# Tuning a minibinder against a bacterial hydrolase-domain protein

The target was an AB hydrolase-1 domain-containing protein from bacteria.

Target sequence: MSRLRRDGVALFYEEAGVGEPPMLLVHGLGCCHTHLTPQLEHFSDDHRVVAVDLRGHGQSDAPHQEYTIEGFADDLAWVCAQLGLENPVVVGHSLGGEICLALAASYPDLPAPSWPWTPRSCRRERGPR

Starting minibinder: QPEIFESPGLTIAPFPSNGMLVIAWRDDDDDDDDDIISLIEEVVRAASEDQAESLRELRARRR

Predicted structure:
């Protein structure tokens, strides 16, 4: 499985390995998940590792919309919930690092599917439509 | 509250409330994957053993 669909937007990811803690790898602006292939290959020996293509990048869909760090973080919180990534190590390069910090700071209960920030209450203009 | 390690171009921040550990780096002049891999290994191992003690060891190494 390499795609998850969130409100009609396909988000691509590569996954390898098993083991805890799981790891989420987040590329920077203008890149895609393959920029972090060395890390994915190395850590998949002992960890479940997921490398994502951000919305608008790589093999993910690129809808016409405004892209924000908060929107990227929202996508990643959703991906973590869908894939069951609990207590992940989140690794980000450049913009991806900023996204990871926003994700961790904004989503204190990460597999909680009824986040007040998420699809039913905030950012209606961004995603659920 | 999390102990944050920051140096130029590198942030390591645990978030105990959601169990996340963030490793963020930027502006890698040579983009040396082996150096980043070694760093991630050290941080993950440190978090597994004792979060406070392991972060002190990492800070000593990165000074």
């Amino acid at each position: 499985m390499s795609r998850l669909r969130r409100d009609g937007v396909a988000l691509f990811y590569e996954e390898a390995g098993v083991g805890e803690p799981p790891m989420l790898l987040v590329h920077g602006l203008g890149c895609c998940h393959t920029h972090l292939t060395p890390q994915l290959e190395h850590f998949s020996d002992d960890h479940r590792v997921v490398a994502v293509d951000l919305r608008g990048h790589g093999q993910s869909d690129a809808p016409h919309q405004e892209y924000t760090i908060e929107g990227f973080a929202d996508d990643l919180a959703w991906v973590c919930a869908q894939l069951g990534l609990e207590n992940p190590v989140v690794v980000g390069h450049s913009l991806g690092g900023e996204i990871c910090l926003a994700l961790a700071a904004s989503y204190p209960d990460l597999p909680a599917p009824s986040w007040p920030w998420t699809p039913r209450s905030c950012r209606r203009e961004r995603g659920p439509r | 509250q999390p102990e944050i390690f920051e140096s130029p171009g590198l942030t390591i921040a645990p978030f105990p409330s959601n169990g996340m550990l963030v490793i963020a780096w930027r502006d890698d002049d040579d983009d040396d994957d082996d150096d980043i891999i070694s760093l991630i290994e050290e941080v993950v191992r440190a978090a597994s053993e004792d979060q406070a003690e392991s972060l002190r060891e990492l800070r000593a190494r990165r000074r």

Every structure and effect described here came from a computer prediction, not a measurement.

## 1. A13I + N18T + D27E

The first mutant, A13I + N18T + D27E, was predicted to bind more loosely than the starting design, which remained the parent sequence. In a binder loop, T18 kept asparagine's hydrogen bond to the backbone of target A104 and added packing there. Loop residue E27 gained a backbone hydrogen bond with target H93, while strand position 13 still only grazed target L101. These contacts did not explain the decline.

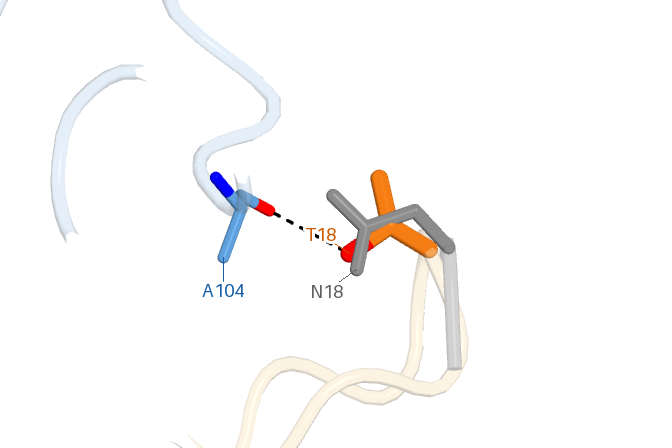
N18T beside target A104, with the old side chain in gray, the new one in orange and the target in blue. These views use one predicted model apiece and draw its polar contacts as dashes; the text counts only contacts that most of the models share.

## 2. P14F + W25F + S48K

With P14F + W25F + S48K, predicted affinity increased, and this mutant became the parent sequence. Position 25 lay on the binder strand that paired with the target's own strand. Phenylalanine gave up tryptophan's contact with target L36 but kept the packing against V91, G92 and H93 and the backbone hydrogen bonds to G92 and S94, so a smaller ring seemed sufficient.

Binder F14 made no lasting contact, and K48 only brushed the target. Elsewhere, binder A24 and I36 gained packing against target L101 and Q39, respectively, while binder F15 left L101 and binder R26 lost its salt bridge to target E98. No single mutation could take the credit.

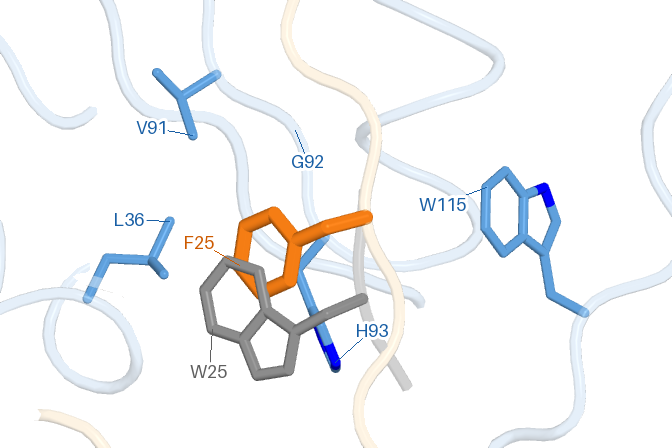
W25F among target L36, V91, G92, H93 and W115.

## 3. M20L

M20L, on the pairing strand, likely made a poorer binder and was dropped. Methionine had rested against target P88, L103 and A104, and the shorter, branched leucine no longer reached L103. The neighboring backbone hydrogen bond between binder L21 and target P88 also disappeared, suggesting that this end of the strand had loosened.

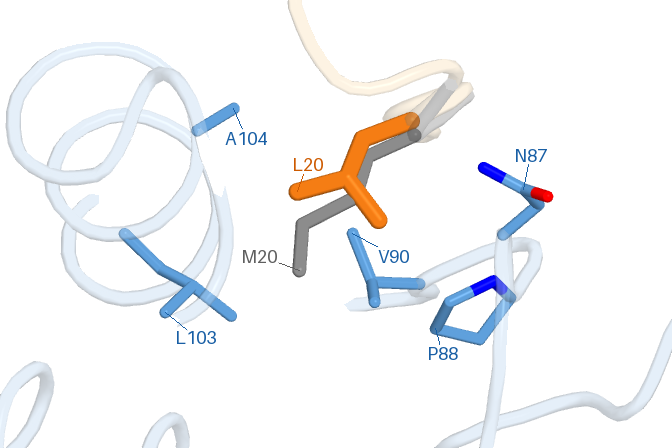
M20L near target P88, V90, L103 and A104.

## 4. V44I

V44I was probably a neutral change for binding, and it was not kept. On the binder's first helix, isoleucine preserved valine's contact with target V89 and also reached target M23. There was apparently room for another methyl group, but little reward for it.

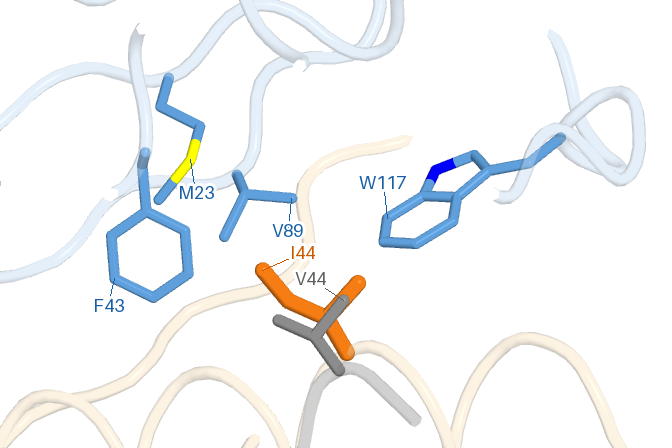
V44I with target M23, F43, V89 and W117.

## 5. L10M + N18T + M20F

Following L10M + N18T + M20F, the modelled complex was less stable, so the parent sequence stood. Binder F20 left target P88 and lay against V90, L103, A104 and L110. Binder T18 traded the hydrogen bond to target A104 for packing against P108, and position 10 stayed out of contact. The binder shifted, and its L21 lost the backbone bond to target P88. The bulky ring may have displaced the strand, though it was not tested alone.

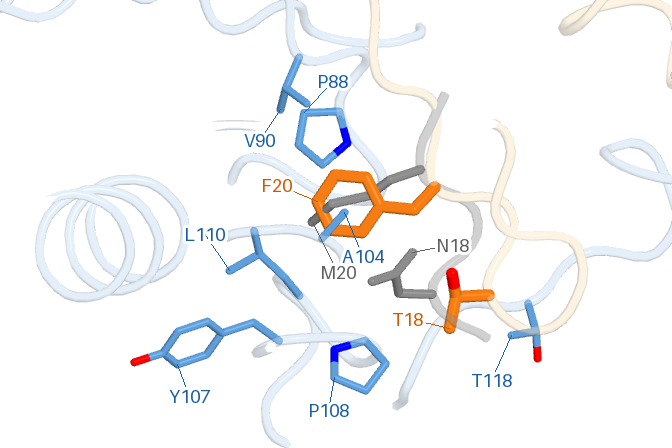
M20F and N18T near target P88, V90, A104, P108 and L110.

## 6. N18T

Relative to the parent sequence, N18T alone seemed to leave predicted complex formation unaffected, and it was set aside. The loop retained its hydrogen bond to the backbone of target A104, and threonine added packing there. Target L101 gained binder F15 as a partner but lost binder T11 and A24, so the changes may have cancelled out.

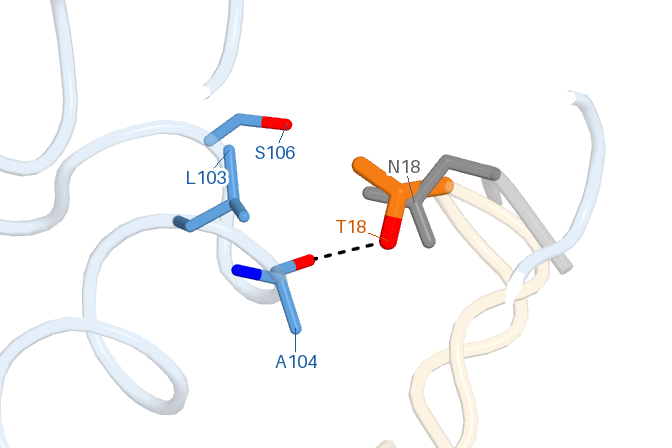
N18T beside target L103, A104 and S106.

## 7. V22L

The V22L mutant was computed to be a looser binder and was discarded. From the middle of the pairing strand, valine had touched target V90, C100 and L101. Leucine lost V90, the binder moved, and its T11 and A24 came away from target L101. Valine's compact, beta-branched shape suits strands and may have fitted better between the target's strand and helix.

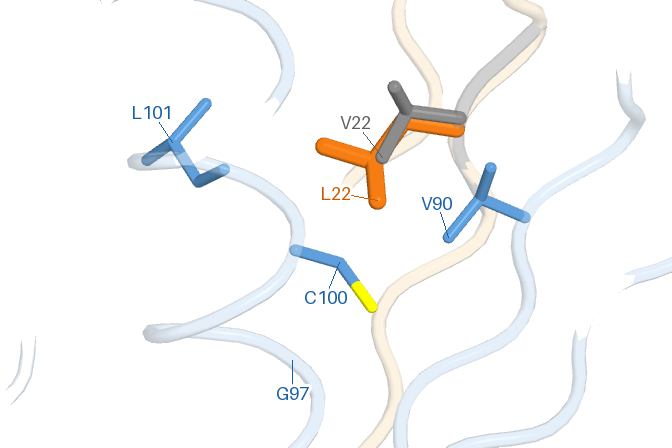
V22L among target V90, G97, C100 and L101.

## 8. L10F + F25Y + E41L

With L10F + F25Y + E41L, affinity was expected to stay put, and the parent sequence was retained. Binder Y25 reproduced phenylalanine's contacts, while F10 found no steady partner. On the binder's helix, L41 still lay against target F43 but could not make glutamate's hydrogen bond to H42. A new hydrogen bond between binder D33 and target Q39 may have compensated.

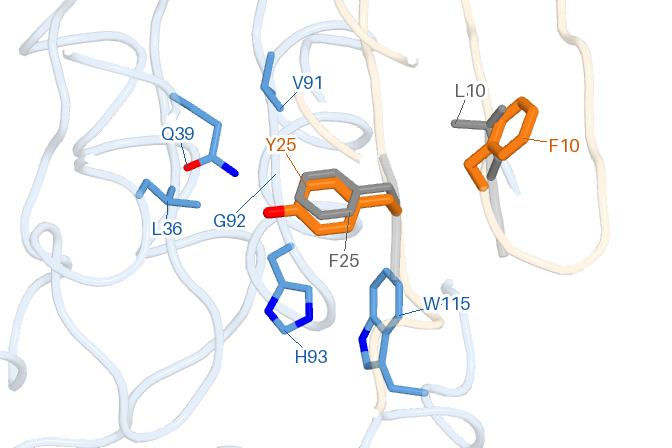
F25Y and L10F, with target L36, Q39, V91, G92 and H93.

## 9. N18A + L21E + V22I

N18A + L21E + V22I likely made a far poorer binder and was rejected. The mutant could not be placed reliably on the target, so its contacts were unknown. In the parent sequence, L21 had covered target V89 while bonding to the backbone of P88 and V90. Putting a charge on that hydrophobic surface was a plausible cause, although alanine also removed binder N18's hydrogen-bonding side chain, and isoleucine enlarged the sensitive position 22.

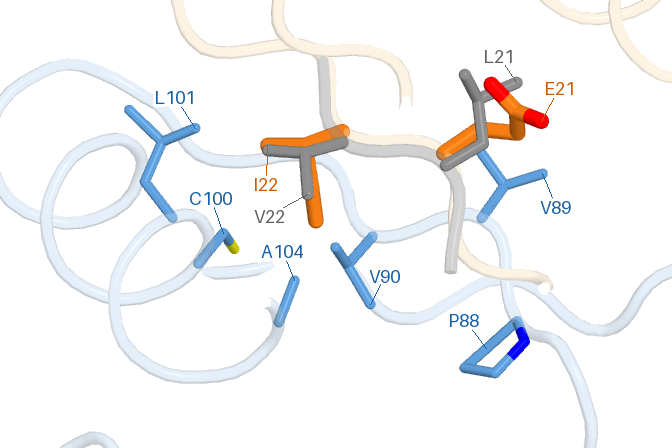
V22I and L21E overlaid on the parent sequence's pose, near target P88, V89, V90, C100 and L101.

## 10. N18M + D27E + E41I

N18M + D27E + E41I probably weakened binding and was not carried forward. Each mutation removed a hydrogen bond: binder position 18 to target A104, 27 to target H93, and 41 to target H42. Loop residues M18 and E27 only skimmed the target, while I41 lay against target H42 and F43. The binder shifted and picked up contacts with target N87 and V90, which apparently did not make up for the losses.

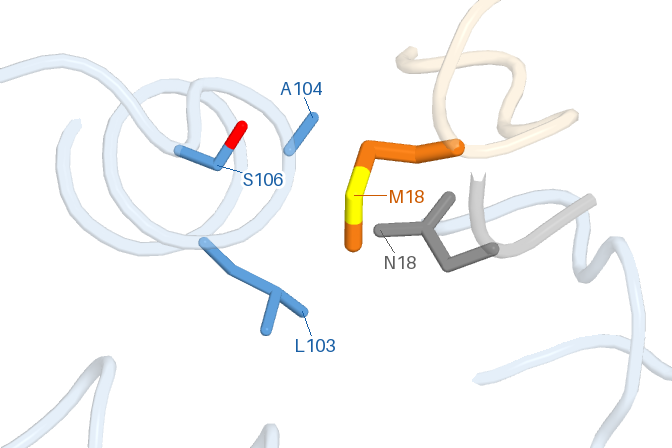
N18M near target L103, A104 and S106.

## 11. M20L + E49D + R59V

After M20L + E49D + R59V, the complex was predicted to be more stable, making this the new parent sequence. As in mutant 3, binder L20 touched target P88 and A104 but not L103, and binder L21 lost its backbone bond to target P88. This time, however, the binder shifted and kept its I36 against target Q39.

Since M20L alone had been unfavorable, the difference lay with E49D, R59V or both. Neither helix position made steady contact with the target before or after, so any help was presumably indirect.

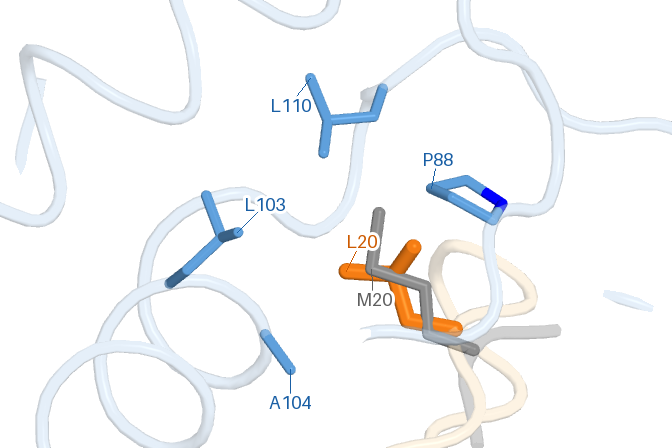
M20L with target P88, L103, A104 and L110.

## 12. F14R + L21A + D33N

Compared with the parent sequence, F14R + L21A + D33N was predicted to strongly disfavor complex formation and was dropped. Binder A21 still touched target V89 and bonded to the V90 backbone, but the binder moved and its I23 lost V89. Binder R14 gave up a glancing contact with target T118, while N33 stayed against target P38 and Q39. Such modest changes did not readily explain so large a decline, though alanine may have covered V89 too thinly.

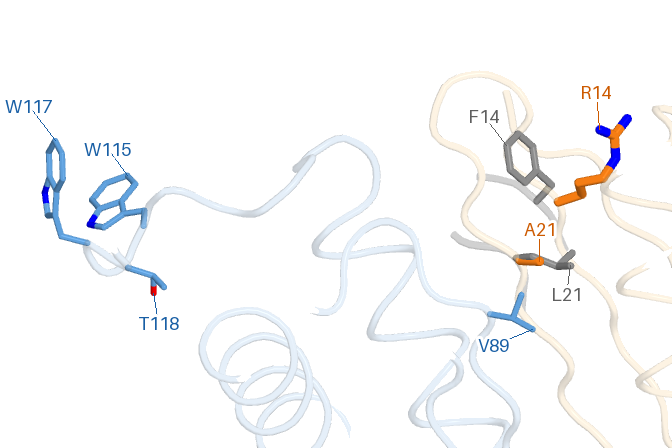
L21A and F14R, with target V89, W115, W117 and T118.

## 13. I36M

I36M produced a looser binder in the prediction, leaving the parent sequence in place. On the binder's first helix, isoleucine had leaned on target Q39, whereas the longer methionine reached target H93. The binder shifted, and its V22, I23 and F25 lost packing against target V90, V89 and G92, respectively. A change on the helix thus seemed to unsettle the pairing strand.

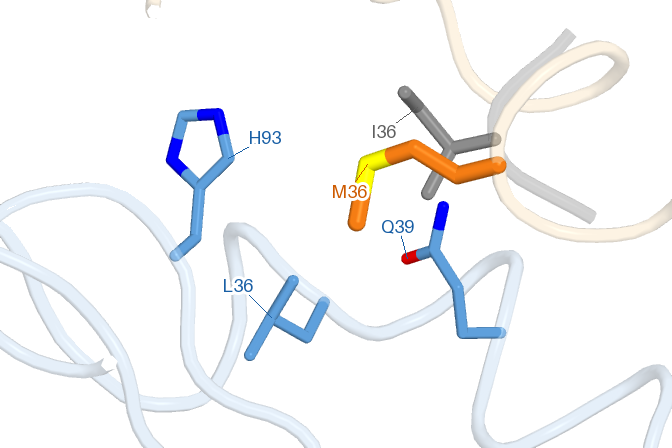
I36M among target L36, Q39 and H93.

## 14. N18T

With N18T in the current parent sequence, predicted affinity rose, and the mutation was adopted. By now, binder N18 had been hydrogen bonding to the backbone of target A104 and Y107 and touching Y107 and P108. Threonine instead made a backbone hydrogen bond with target N87 and rested against D109.

As the binder shifted, its F15 and L20 reached target P108, and its L21 recovered the backbone bond to target P88, although some packing against target V89 and V90 was lost. The same mutation had been neutral in mutant 6, so its value depended on context, perhaps because there was now a loose strand end to refasten.

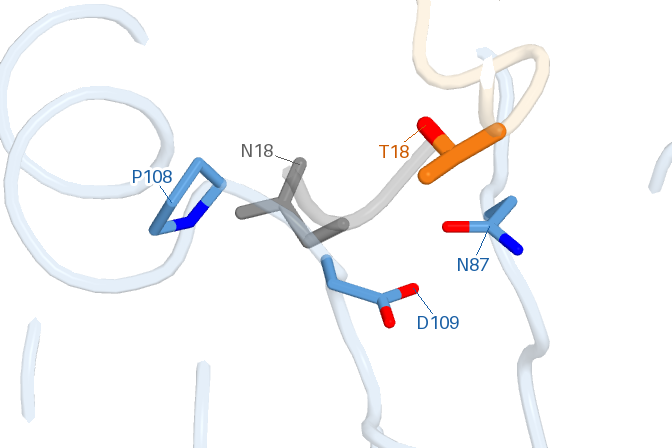
N18T beside target N87, P108 and D109.

## 15. I36M

I36M in the updated parent sequence again likely gave a poorer binder and was not kept. Methionine once more exchanged target Q39 for H93, while binder F25 and D27 lost packing against target G92 and H93, respectively. The repeat suggested that methionine intruded where the end of the binder's strand and its adjoining loop already sat.

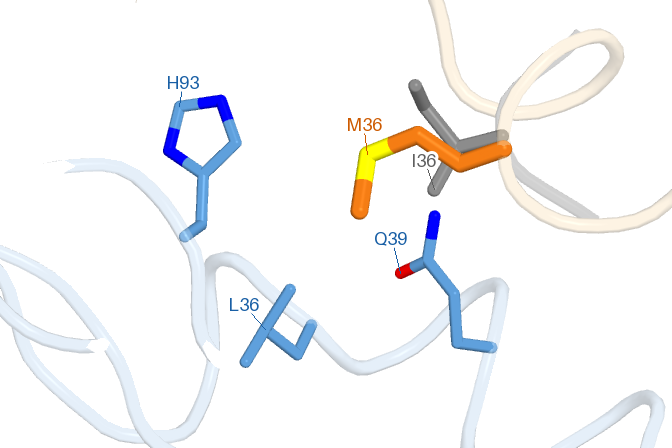
I36M near target L36, Q39 and H93.

## 16. D29S + E41D + V44I

D29S + E41D + V44I was probably a much worse binder, and the parent sequence stayed. The shorter D41 kept touching target F43 but lost the hydrogen bond to H42. Binder I44 again added target M23, and loop position 29 remained out of contact. Backbone hydrogen bonds from binder L21 to target P88 and from binder D33 to target Q39 also vanished. Mutant 8 had tolerated losing the H42 bond, so that loss alone seemed an incomplete explanation.

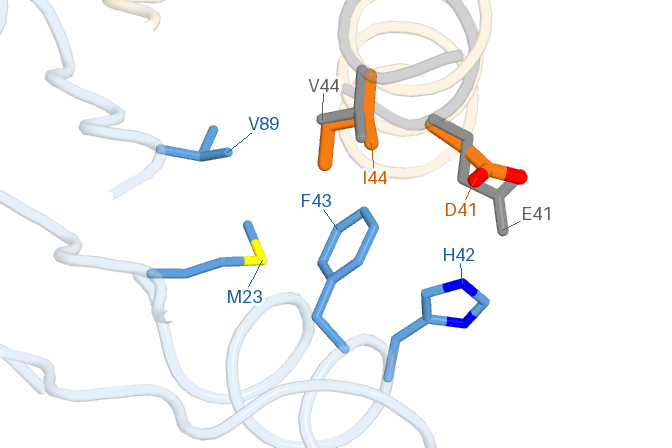
V44I and E41D with target M23, H42, F43 and V89.

## 17. I23E + D33N + V44P

Following I23E + D33N + V44P, the computed complex was far less stable, and the mutant was rejected. No dependable binding arrangement emerged. Binder I23 had packed against target V91 in the middle of the paired strands, V44 against target V89, and D33 against target P38. Burying a charged glutamate is costly and proline tends to break helices, so either could have been responsible.

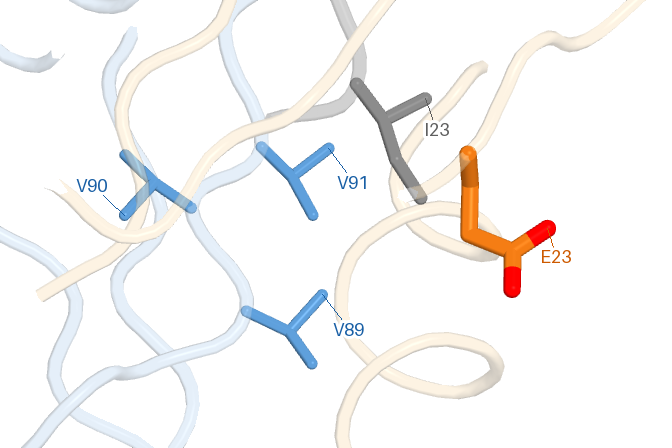
I23E overlaid on the parent sequence's pose, beside target V89, V90 and V91.

## What this target wants from a binder

The best design was mutant 14, predicted to bind far better than the start. It carried P14F + N18T + M20L + W25F + S48K + E49D + R59V.

Final sequence: QPEIFESPGLTIAFFPSTGLLVIAFRDDDDDDDDDIISLIEEVVRAAKDDQAESLRELVARRR

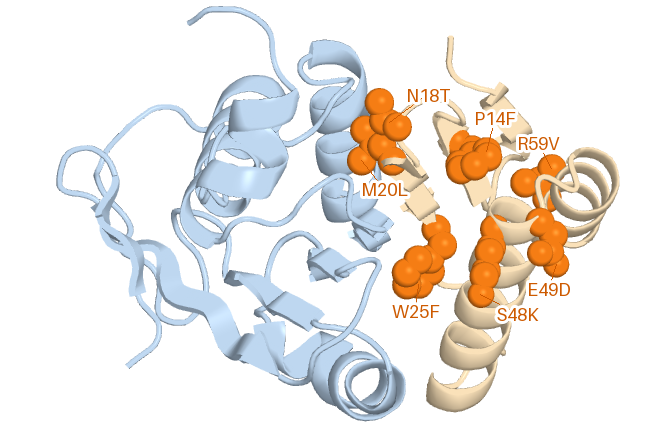
The final complex, with the target in pale blue, the binder in pale orange and side chains that differ from the start as orange spheres.

The predictions favored a binder strand, residues 20 to 25, paired backbone to backbone with target P88, V90, G92 and S94. Its preferred side chains were hydrophobic: leucine at 21 over target V89, compact valine at 22 against target C100 and L101, isoleucine at 23 on target V91, and an aromatic ring at 25 beside target V91 to H93. At the strand's entrance, threonine at 18 helped in the design carrying L20, D49 and V59.

The binder's first helix supplied the other main surface. The favored design placed I36, I37, I40 and V44 across target Q39, H42, F43, V91 and V89, with binder D33 and E41 hydrogen bonding to target Q39 and H42.

The clearest things to avoid were leucine at binder position 22 and methionine at 36, each unfavorable alone. On the less direct evidence of combined mutations, the predictions also disfavored a charge at 21 or 23, alanine at 21, phenylalanine at 20, glutamate at 27, aspartate at 41 and proline at 44.